Antibody variants against a bacterial microcompartment protein

The target was a hexamer-forming microcompartment shell protein from Haliangium ochraceum. Its site consisted mainly of beta strands, including an edge available for backbone pairing, and adjoining loops.

Target sequence: MADALGMIEVRGFVGMVEAADAMVKAAKVELIGYEKTGGGYVTAVVRGDVAAVKAATEAGQRAAERVGEVVAVHVIPRPHVNVDAALPLGRTPGMDKSA

Starting antibody Fv: VH: EVQLVESGGGLVQPGGSLRLSCAASGFTLGIFQMNWVRQAPGKGLEWVGEIRLKGGKITTHYAESVKGRFTISRDDSKNSLYLQMNSLKTEDTAVYYCARLGIFVLIIDGKLYAVSPWGQGTTVTVSS VL: DIVMTQTPLSLSVTPGQPASISCKSSQSLLDPDGDTYLNWVLQKPGQSPQRLIYEASNRDSGVPDRFSGSGSGTDFTLKISRVEAEDVGVYYCMQDLTLPTFGQGTKLEIK

Structure prediction before any mutation:
């Protein structure tokens, strides 16, 4: 069961896609969503065990920095206890794989 | 599924203080932008302020009408958002909502779901 | 701050007929990536607000396809192809290109 969250915030959607692609290729993590806020800031969110999430976010940061500005990288090793109970963040495999 | 629940509203005299809470369930508040929006009786919606994590730092912004009097904070261990309201005025009387206003997309079973959760609101009445 | 102006402020519609609400912003809502930060929010009687449309034309999950948004730059329109009784409420446009601001609201009623 994956318990950690990893997040990369970038300026621009293209950078977010590059970060997300690199994250899922670099480690055993699942892209579970993204947030786009005003000003062009986009955050990709992945889930996996803490070691995988750290490795993924490091790779994603490097990839995104090649095409744009990385604003923040954040790892939450132990999300709040209610996260699994309500399931908005990833009970199923990513969209790029058939279920 | 995703829920936001405000609490802490009540009756307070002008010049007083009140602390509102917003408990999140079904998602982690984490680094995501969160907002407070209010609605005075019979009036439209007014944005109050935001909190987000940017560049590793907690960053807040406020509407001019509340700047210096209101403070937004969060407690990740309780998955909760707070609005501290000081020096309250009668014009602060409103229903207060916590909300996610930005584009938030969840990926479930390979499908994309765009969501914008709002709480049910909590009523603040400021009168002498 | 970006001022959002809605017209009309009130609208009375026979069930089954279309409805249209206009929103103008005081400056362009287009960001450098070509995205438009215009949202439509509905507040039904006695309920909290709910978003219908983001980025001018994209429906949120669960929003019926009779709702459609259009427009660019500073001029935006929300259309309801066939109004139903459950559509009554106050409709707000809102921008979040900068610090969020809302229009005055348009009250939709059934006649």
């Amino acid at each position: 069961m994956a318990d950690a969250l990893g997040m990369i915030e970038v300026r621009g959607f293209v950078g977010m896609v590059e970060a997300a692609d690199a994250m899922v290729k670099a480690a055993k993590v699942e892209l579970i969503g993204y947030e786009k806020t005003g000003g062009g800031y986009v955050t990709a969110v992945v889930r996996g065990d803490v070691a995988a999430v750290k490795a993924a976010t490091e790779a994603g940061q490097r990839a995104a920095e090649r095409v744009g500005e990385v604003v923040a990288v954040h790892v939450i090793p132990r999300p709040h206890v209610n996260v699994d109970a309500a399931l908005p963040l990833g009970r199923t495999p990513g969209m790029d794989k058939s279920a | 599924e995703v829920q936001l629940v405000e609490s802490g509203g009540g009756l307070v005299q002008p010049g007083g203080s009140l602390r509102l809470s917003c408990a999140a369930s079904g998602f982690t508040l984490g680094i995501f932008q969160m907002n407070w929006v209010r609605q005075a009786p019979g009036k439209g919606l007014e944005w109050v302020g935001e909190i987000r994590l940017k560049g590793g730092k907690i960053t807040t912004h406020y509407a001019e009408s509340v700047k210096g009097r209101f403070t937004i904070s969060r407690d990740d261990s309780k998955n909760s958002l707070y609005l501290q309201m000081n020096s309250l005025k009668t014009e602060d009387t409103a229903v207060y909502y916590c909300a996610r206003l930005g584009i938030f997309v969840l990926i479930i079973d390979g499908k994309l779901y765009a969501v914008s959760p709002w709480g049910q609101g909590t009523t603040v009445t400021v009168s002498s | 701050d970006i001022v959002m102006t809605q017209t009309p402020l009130s609208l009375s519609v026979t069930p089954g007929q279309p409805a249209s609400i206009s929103c103008k912003s005081s400056q362009s809502l287009l960001d450098p990536d070509g995205d438009t930060y215009l949202n439509w929010v509905l507040q039904k009687p006695g309920q909290s607000p709910q978003r219908l449309i983001y980025e001018a034309s994209n429906r949120d999950s669960g929003v019926p396809d009779r709702f459609s948004g259009s427009g660019s730059g500073t001029d935006f329109t929300l259309k309801i192809s066939r109004v139903e009784a459950e559509d009554v409420g106050v409709y707000y446009c809102m921008q979040d290109l900068t610090l969020p601001t809302f229009g005055q609201g348009t009250k939709l009623e059934i006649k």

Heavy- and light-chain residues carry the prefixes H: and L:, target residues carry none, and numbering is sequential along each chain. All structures and binding effects here were computed, not measured.

Initially, CDR-H3 lay along a target strand, with H:Ile103, H:Val105 and H:Ile107 pairing backbone to backbone with Lys36, Tyr34 and Ile32. L:Asp35 and L:Glu55 formed salt bridges to Lys36, while H:Ile31 rested against Met7 and His74. Each step changed the parent, meaning the best design up to then.

1. H:p.Val105His + H:p.Ile108Ser left the modelled interface about level, so the parent stayed. Histidine preserved valine's backbone bond and packing with Tyr34, while serine gave up isoleucine's faint contact with Leu87 and Pro88. The pose shifted, bringing H:Val2 onto Leu87 but breaking the salt bridge between H:Arg100 and Glu35.

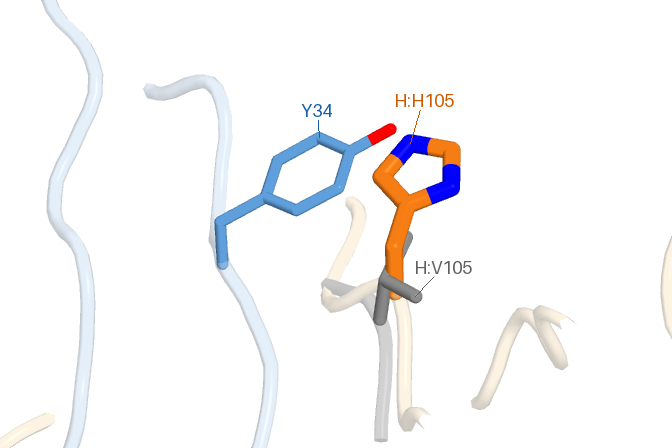
H:p.Val105His beside Tyr34, with the old side chain gray, the new one orange and the target blue. In every panel, a dashed line is a polar contact in that particular model; the text follows the consensus of the predictions, so the two can differ.

2. With H:p.Leu106Glu + L:p.Tyr37Trp, the modelled interface improved, and both changes were carried forward. The larger ring in CDR-L1 added Thr37 to its contacts with Lys36 and Gly38. In CDR-H3, glutamate grazed Ile32 and Gly33 as leucine had, but no longer Leu89. The pose moved, and L:Asp33 gained a salt bridge to Arg11 as H:Arg100 lost its own to Glu35. This step alone could not apportion credit.

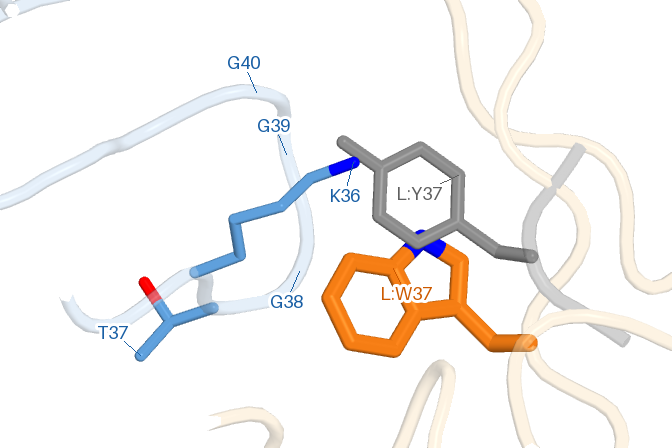
L:p.Tyr37Trp with the target stretch from Lys36 to Gly40.

3. H:p.Val115Thr improved the modelled interface and entered the parent. Neither valine nor the similarly shaped, more polar threonine touched the target steadily from this CDR-H3 position. The pose shifted, but the contacts did not explain the gain.

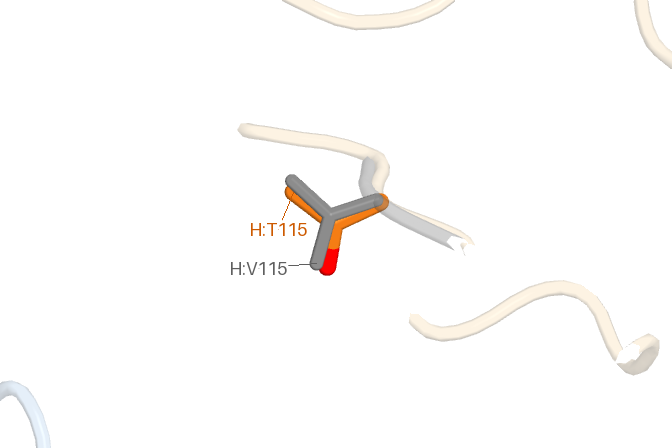
H:p.Val115Thr, with the old binder laid onto the new pose and no target residue near enough to draw.

4. After H:p.Lys54Gly + L:p.Asp96Thr, the modelled interface was much the same, and neither change was kept. In CDR-H2, glycine exchanged lysine's light touch on Tyr41 for equally light ones on Glu9 and Val71. In CDR-L3, threonine brushed Gly38 as aspartate had. Contacts gained at the heavy chain's N-terminus may have offset lost hydrogen bonds to Glu35 and Thr37.

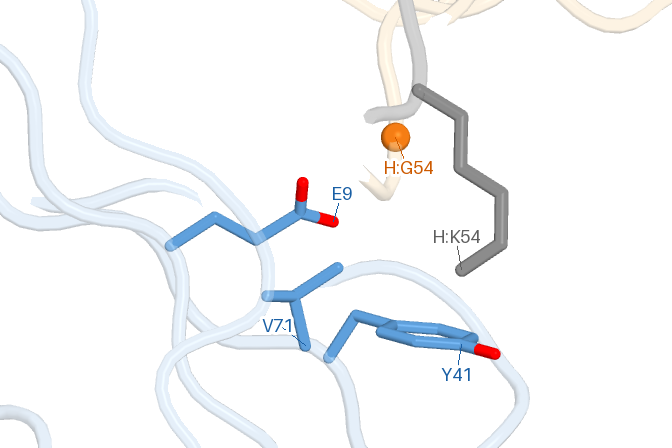
H:p.Lys54Gly near Glu9, Tyr41 and Val71.

5. H:p.Gly102Asn made little difference to the modelled interface and was set aside. Glycine in CDR-H3 had only skimmed Lys36, whereas asparagine lay against Glu35 and hydrogen-bonded to it. In the shifted pose, however, H:Gln33 lost its backbone bond to Glu35 and H:Ile31 left Met7, possibly cancelling the benefit.

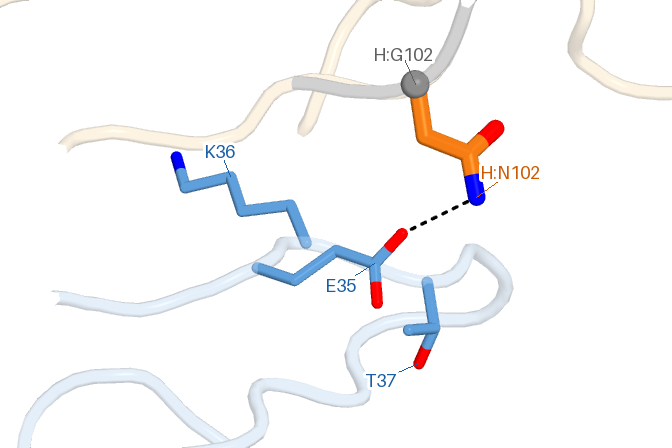
H:p.Gly102Asn beside Glu35, Lys36 and Thr37, with the old binder laid onto the new pose.

6. Under H:p.Asp109Asn, the modelled interface held steady, and the parent remained. The change removed a CDR-H3 charge, but neither residue had a lasting target contact. The pose moved, with H:Val2 reaching Leu87 and Leu89 while H:Thr28 left Leu5.

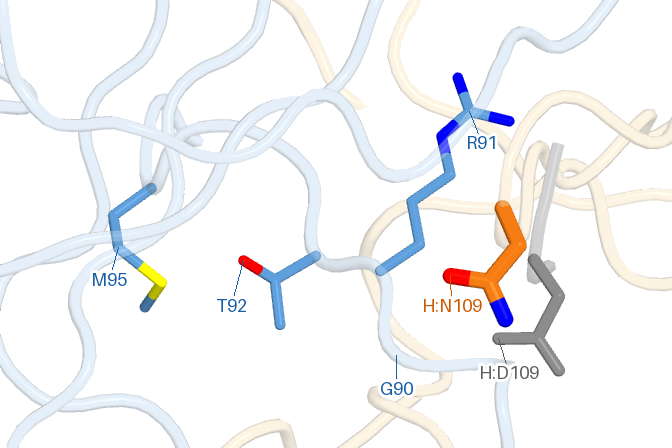
H:p.Asp109Asn with Gly90, Arg91, Thr92 and Met95.

7. H:p.Ile107Gln gave a comparable modelled interface and was not adopted. Glutamine retained the backbone bond to Ile32 but lost isoleucine's packing against Leu31 and Gly33. New CDR-H1 contacts with Met95 in the altered pose may have compensated.

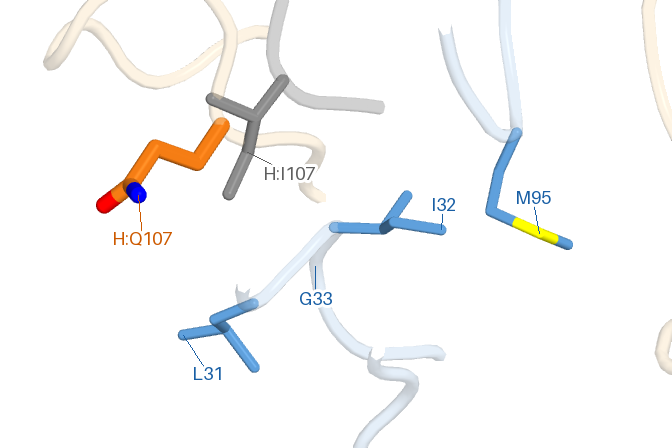
H:p.Ile107Gln among Leu31, Ile32, Gly33 and Met95.

8. With H:p.Ile103Val, the modelled interface neither improved nor deteriorated appreciably, so isoleucine stayed. Both residues paired with the backbone of Lys36. Both are also beta-branched and suited to strands, which probably made the shorter side chain tolerable.

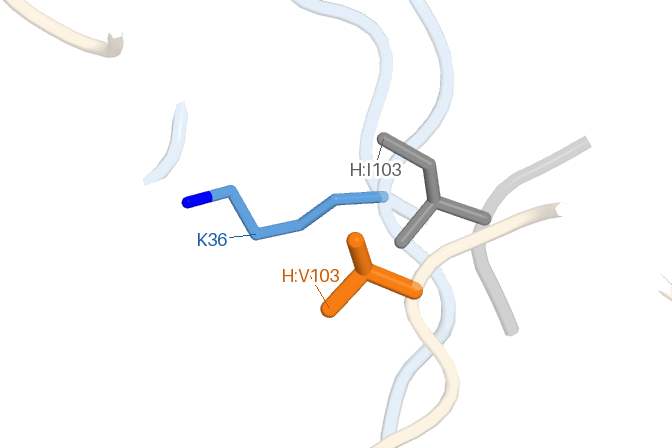
H:p.Ile103Val next to Lys36.

9. H:p.Ile31Leu caused the modelled interface to deteriorate and was dropped. Isoleucine in CDR-H1 had sat against Met7 and Val45; leucine kept Met7 but traded Val45 for Leu5 and Ile76. As the pose shifted, the heavy framework lost contacts with His80, although H:Lys78 gained a salt bridge to Asp84. Since both side chains are hydrophobic and equal in size, shape probably mattered on this patch.

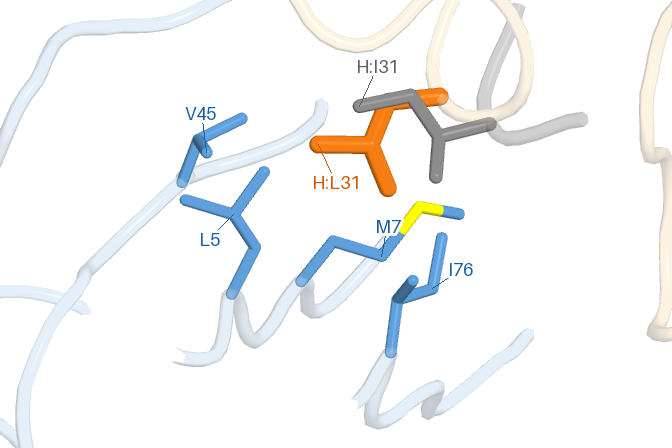
H:p.Ile31Leu among Leu5, Met7, Val45 and Ile76.

10. H:p.Leu53Tyr + H:p.Gly102Asn left the modelled interface on a par with the parent, which was retained. Tyrosine in CDR-H2 added Met7 to leucine's contact with His74. Asparagine again hydrogen-bonded to Glu35 and lay along Glu35 to Thr37. Yet the pose moved and H:Arg52 lost its bond to Thr37, perhaps offsetting these local gains.

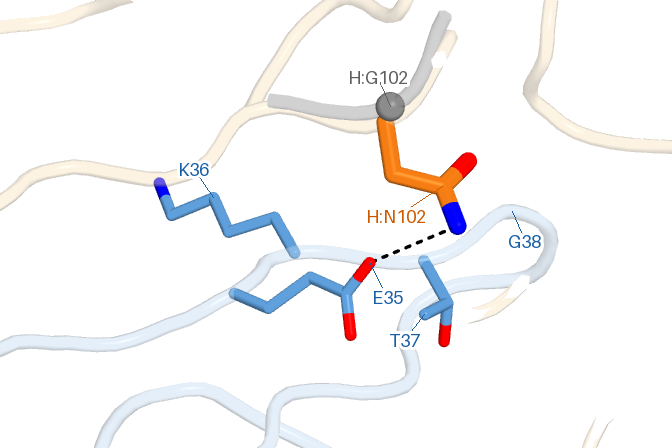
H:p.Gly102Asn alongside Glu35, Lys36, Thr37 and Gly38.

11. For H:p.Leu53His + H:p.Asp109Asn, the modelled interface came out about even, and neither change went forward. Histidine took over leucine's packing against His74, while H:109 still had no stable partner. In the shifted pose, H:Lys54 met Glu9 and Val71, but H:Ser77 lost its bond to His80.

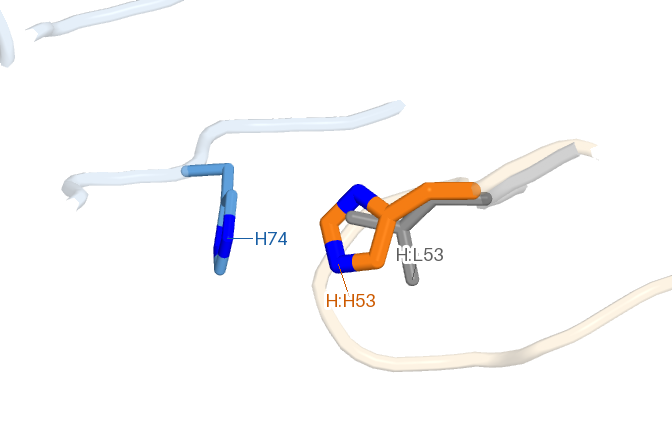
H:p.Leu53His beside His74.

12. With H:p.Val105Lys, the modelled interface deteriorated, so valine stayed. Both residues made the backbone bond and packing contact with Tyr34, leaving no obvious explanation. Because histidine had been tolerated in the paired change of step 1, lysine's charge or flexibility seemed a likelier cause than the mere loss of valine.

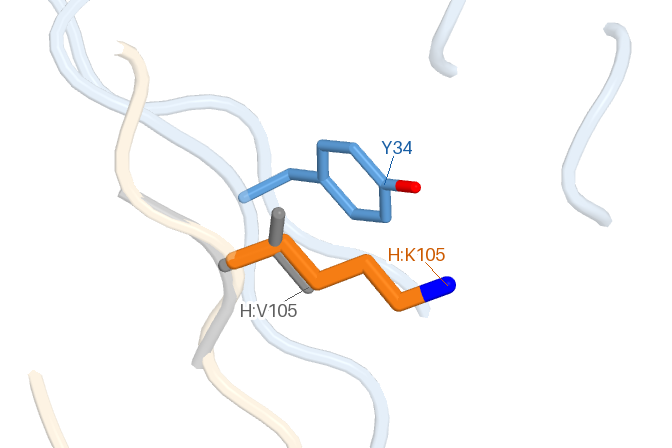
H:p.Val105Lys next to Tyr34.

13. H:p.Glu106Leu made the modelled interface deteriorate and was rejected. Glutamate had only brushed Ile32, Gly33 and Pro88, whereas leucine settled against Leu89, and neighboring H:Ile107 and H:Ile108 also gained packing. This reversal isolated one change from step 2 and supported a contribution from glutamate. The contacts did not show why, though a partly exposed position might suit a charged residue.

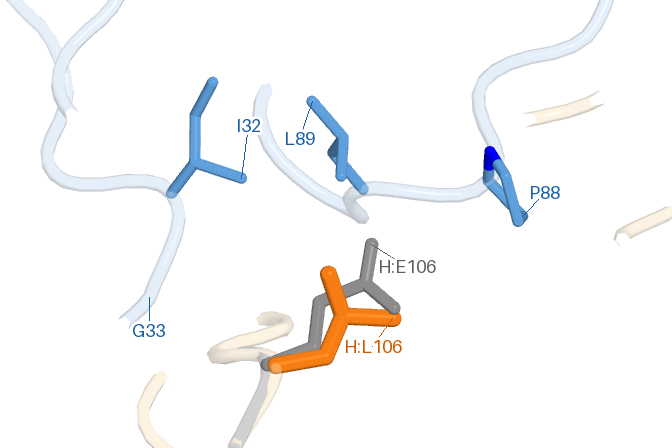
H:p.Glu106Leu with Ile32, Gly33, Pro88 and Leu89.

14. H:p.Gly102Ser brought a slight improvement in the modelled interface and joined the parent. In place of glycine's marginal contact with Lys36, serine packed against Glu35 and hydrogen-bonded to it. Asparagine had also made such a bond without net benefit, so serine's advantage may have been fitting in without disturbing nearby contacts.

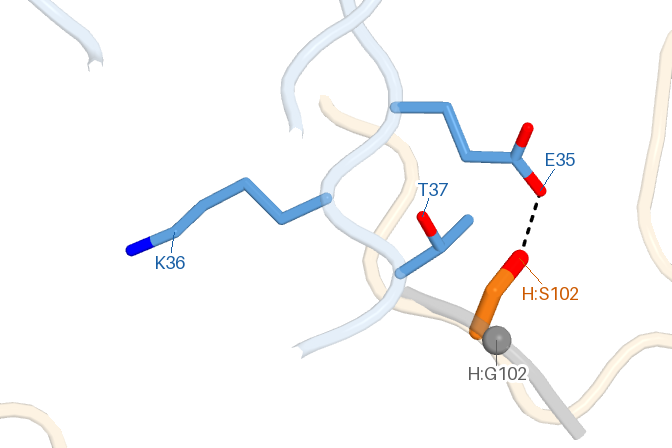
H:p.Gly102Ser beside Glu35, Lys36 and Thr37.

15. After L:p.Asp96Thr, the modelled interface improved, and the change was kept. Neither residue contacted the target consistently, so any benefit of removing the charge was presumably indirect. The same change had brought no gain in step 4, but there it accompanied H:p.Lys54Gly on a parent lacking H:Ser102.

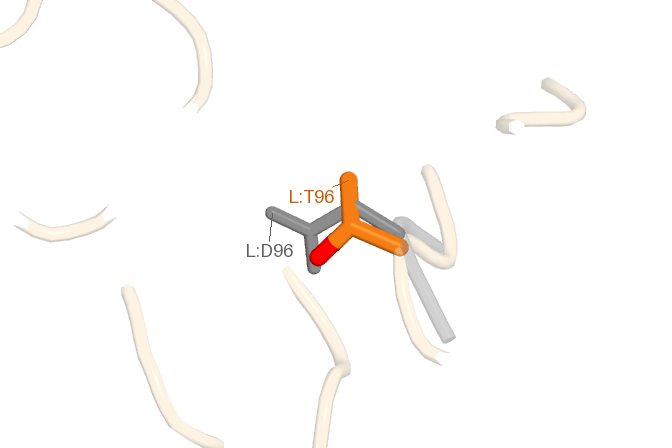
L:p.Asp96Thr, with no target residue close enough to show.

16. H:p.Leu53Tyr led to a slight deterioration of the modelled interface, and leucine remained. Leucine had lightly touched Glu9 and His74, whereas tyrosine, unlike in step 10, found no steady partner. Nearby H:Gly55 lost its backbone bond to Glu9, suggesting that the bulkier ring unsettled CDR-H2 in this parent.

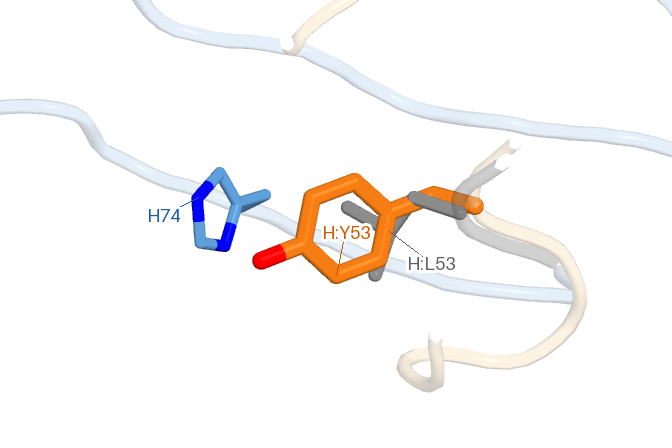
H:p.Leu53Tyr near His74.

The best design came from step 15 and carried H:p.Gly102Ser + H:p.Leu106Glu + H:p.Val115Thr + L:p.Tyr37Trp + L:p.Asp96Thr. Its modelled interface ranked far above the starting one and was predicted with moderate confidence.

Final sequences: VH: EVQLVESGGGLVQPGGSLRLSCAASGFTLGIFQMNWVRQAPGKGLEWVGEIRLKGGKITTHYAESVKGRFTISRDDSKNSLYLQMNSLKTEDTAVYYCARLSIFVEIIDGKLYATSPWGQGTTVTVSS VL: DIVMTQTPLSLSVTPGQPASISCKSSQSLLDPDGDTWLNWVLQKPGQSPQRLIYEASNRDSGVPDRFSGSGSGTDFTLKISRVEAEDVGVYYCMQTLTLPTFGQGTKLEIK

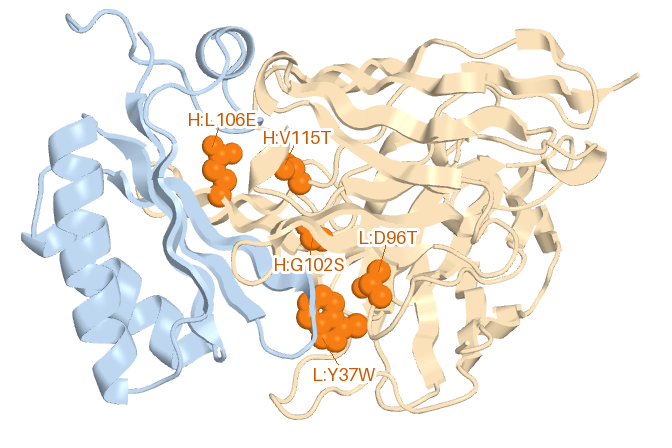
The whole final complex, with the target pale blue, the binder pale orange and side chains differing from the start as orange spheres.

Overall, the predictions favored a CDR-H3 paired with the target strand from Ile32 to Lys36 through H:Ile103, H:Val105 and H:Ile107, with H:Phe104 lying against it. This backbone pairing survived every substitution tried at the three pairing positions. Around it, the models favored a small hydrogen-bond donor at H:102 for Glu35, and beta-branched, hydrophobic H:Ile31 for Met7 and Val45. Lys36 was held by the acidic L:Asp35 and L:Glu55 and the aromatic L:Trp37, although tryptophan was never tested alone.

At positions with little direct contact, the predictions preferred glutamate at H:106 and threonine at H:115 and L:96. They disfavored leucine at H:31 or H:106, lysine at H:105 and, mildly, tyrosine alone at H:53. Extra hydrophobic contact was not by itself a reliable route to better predicted binding.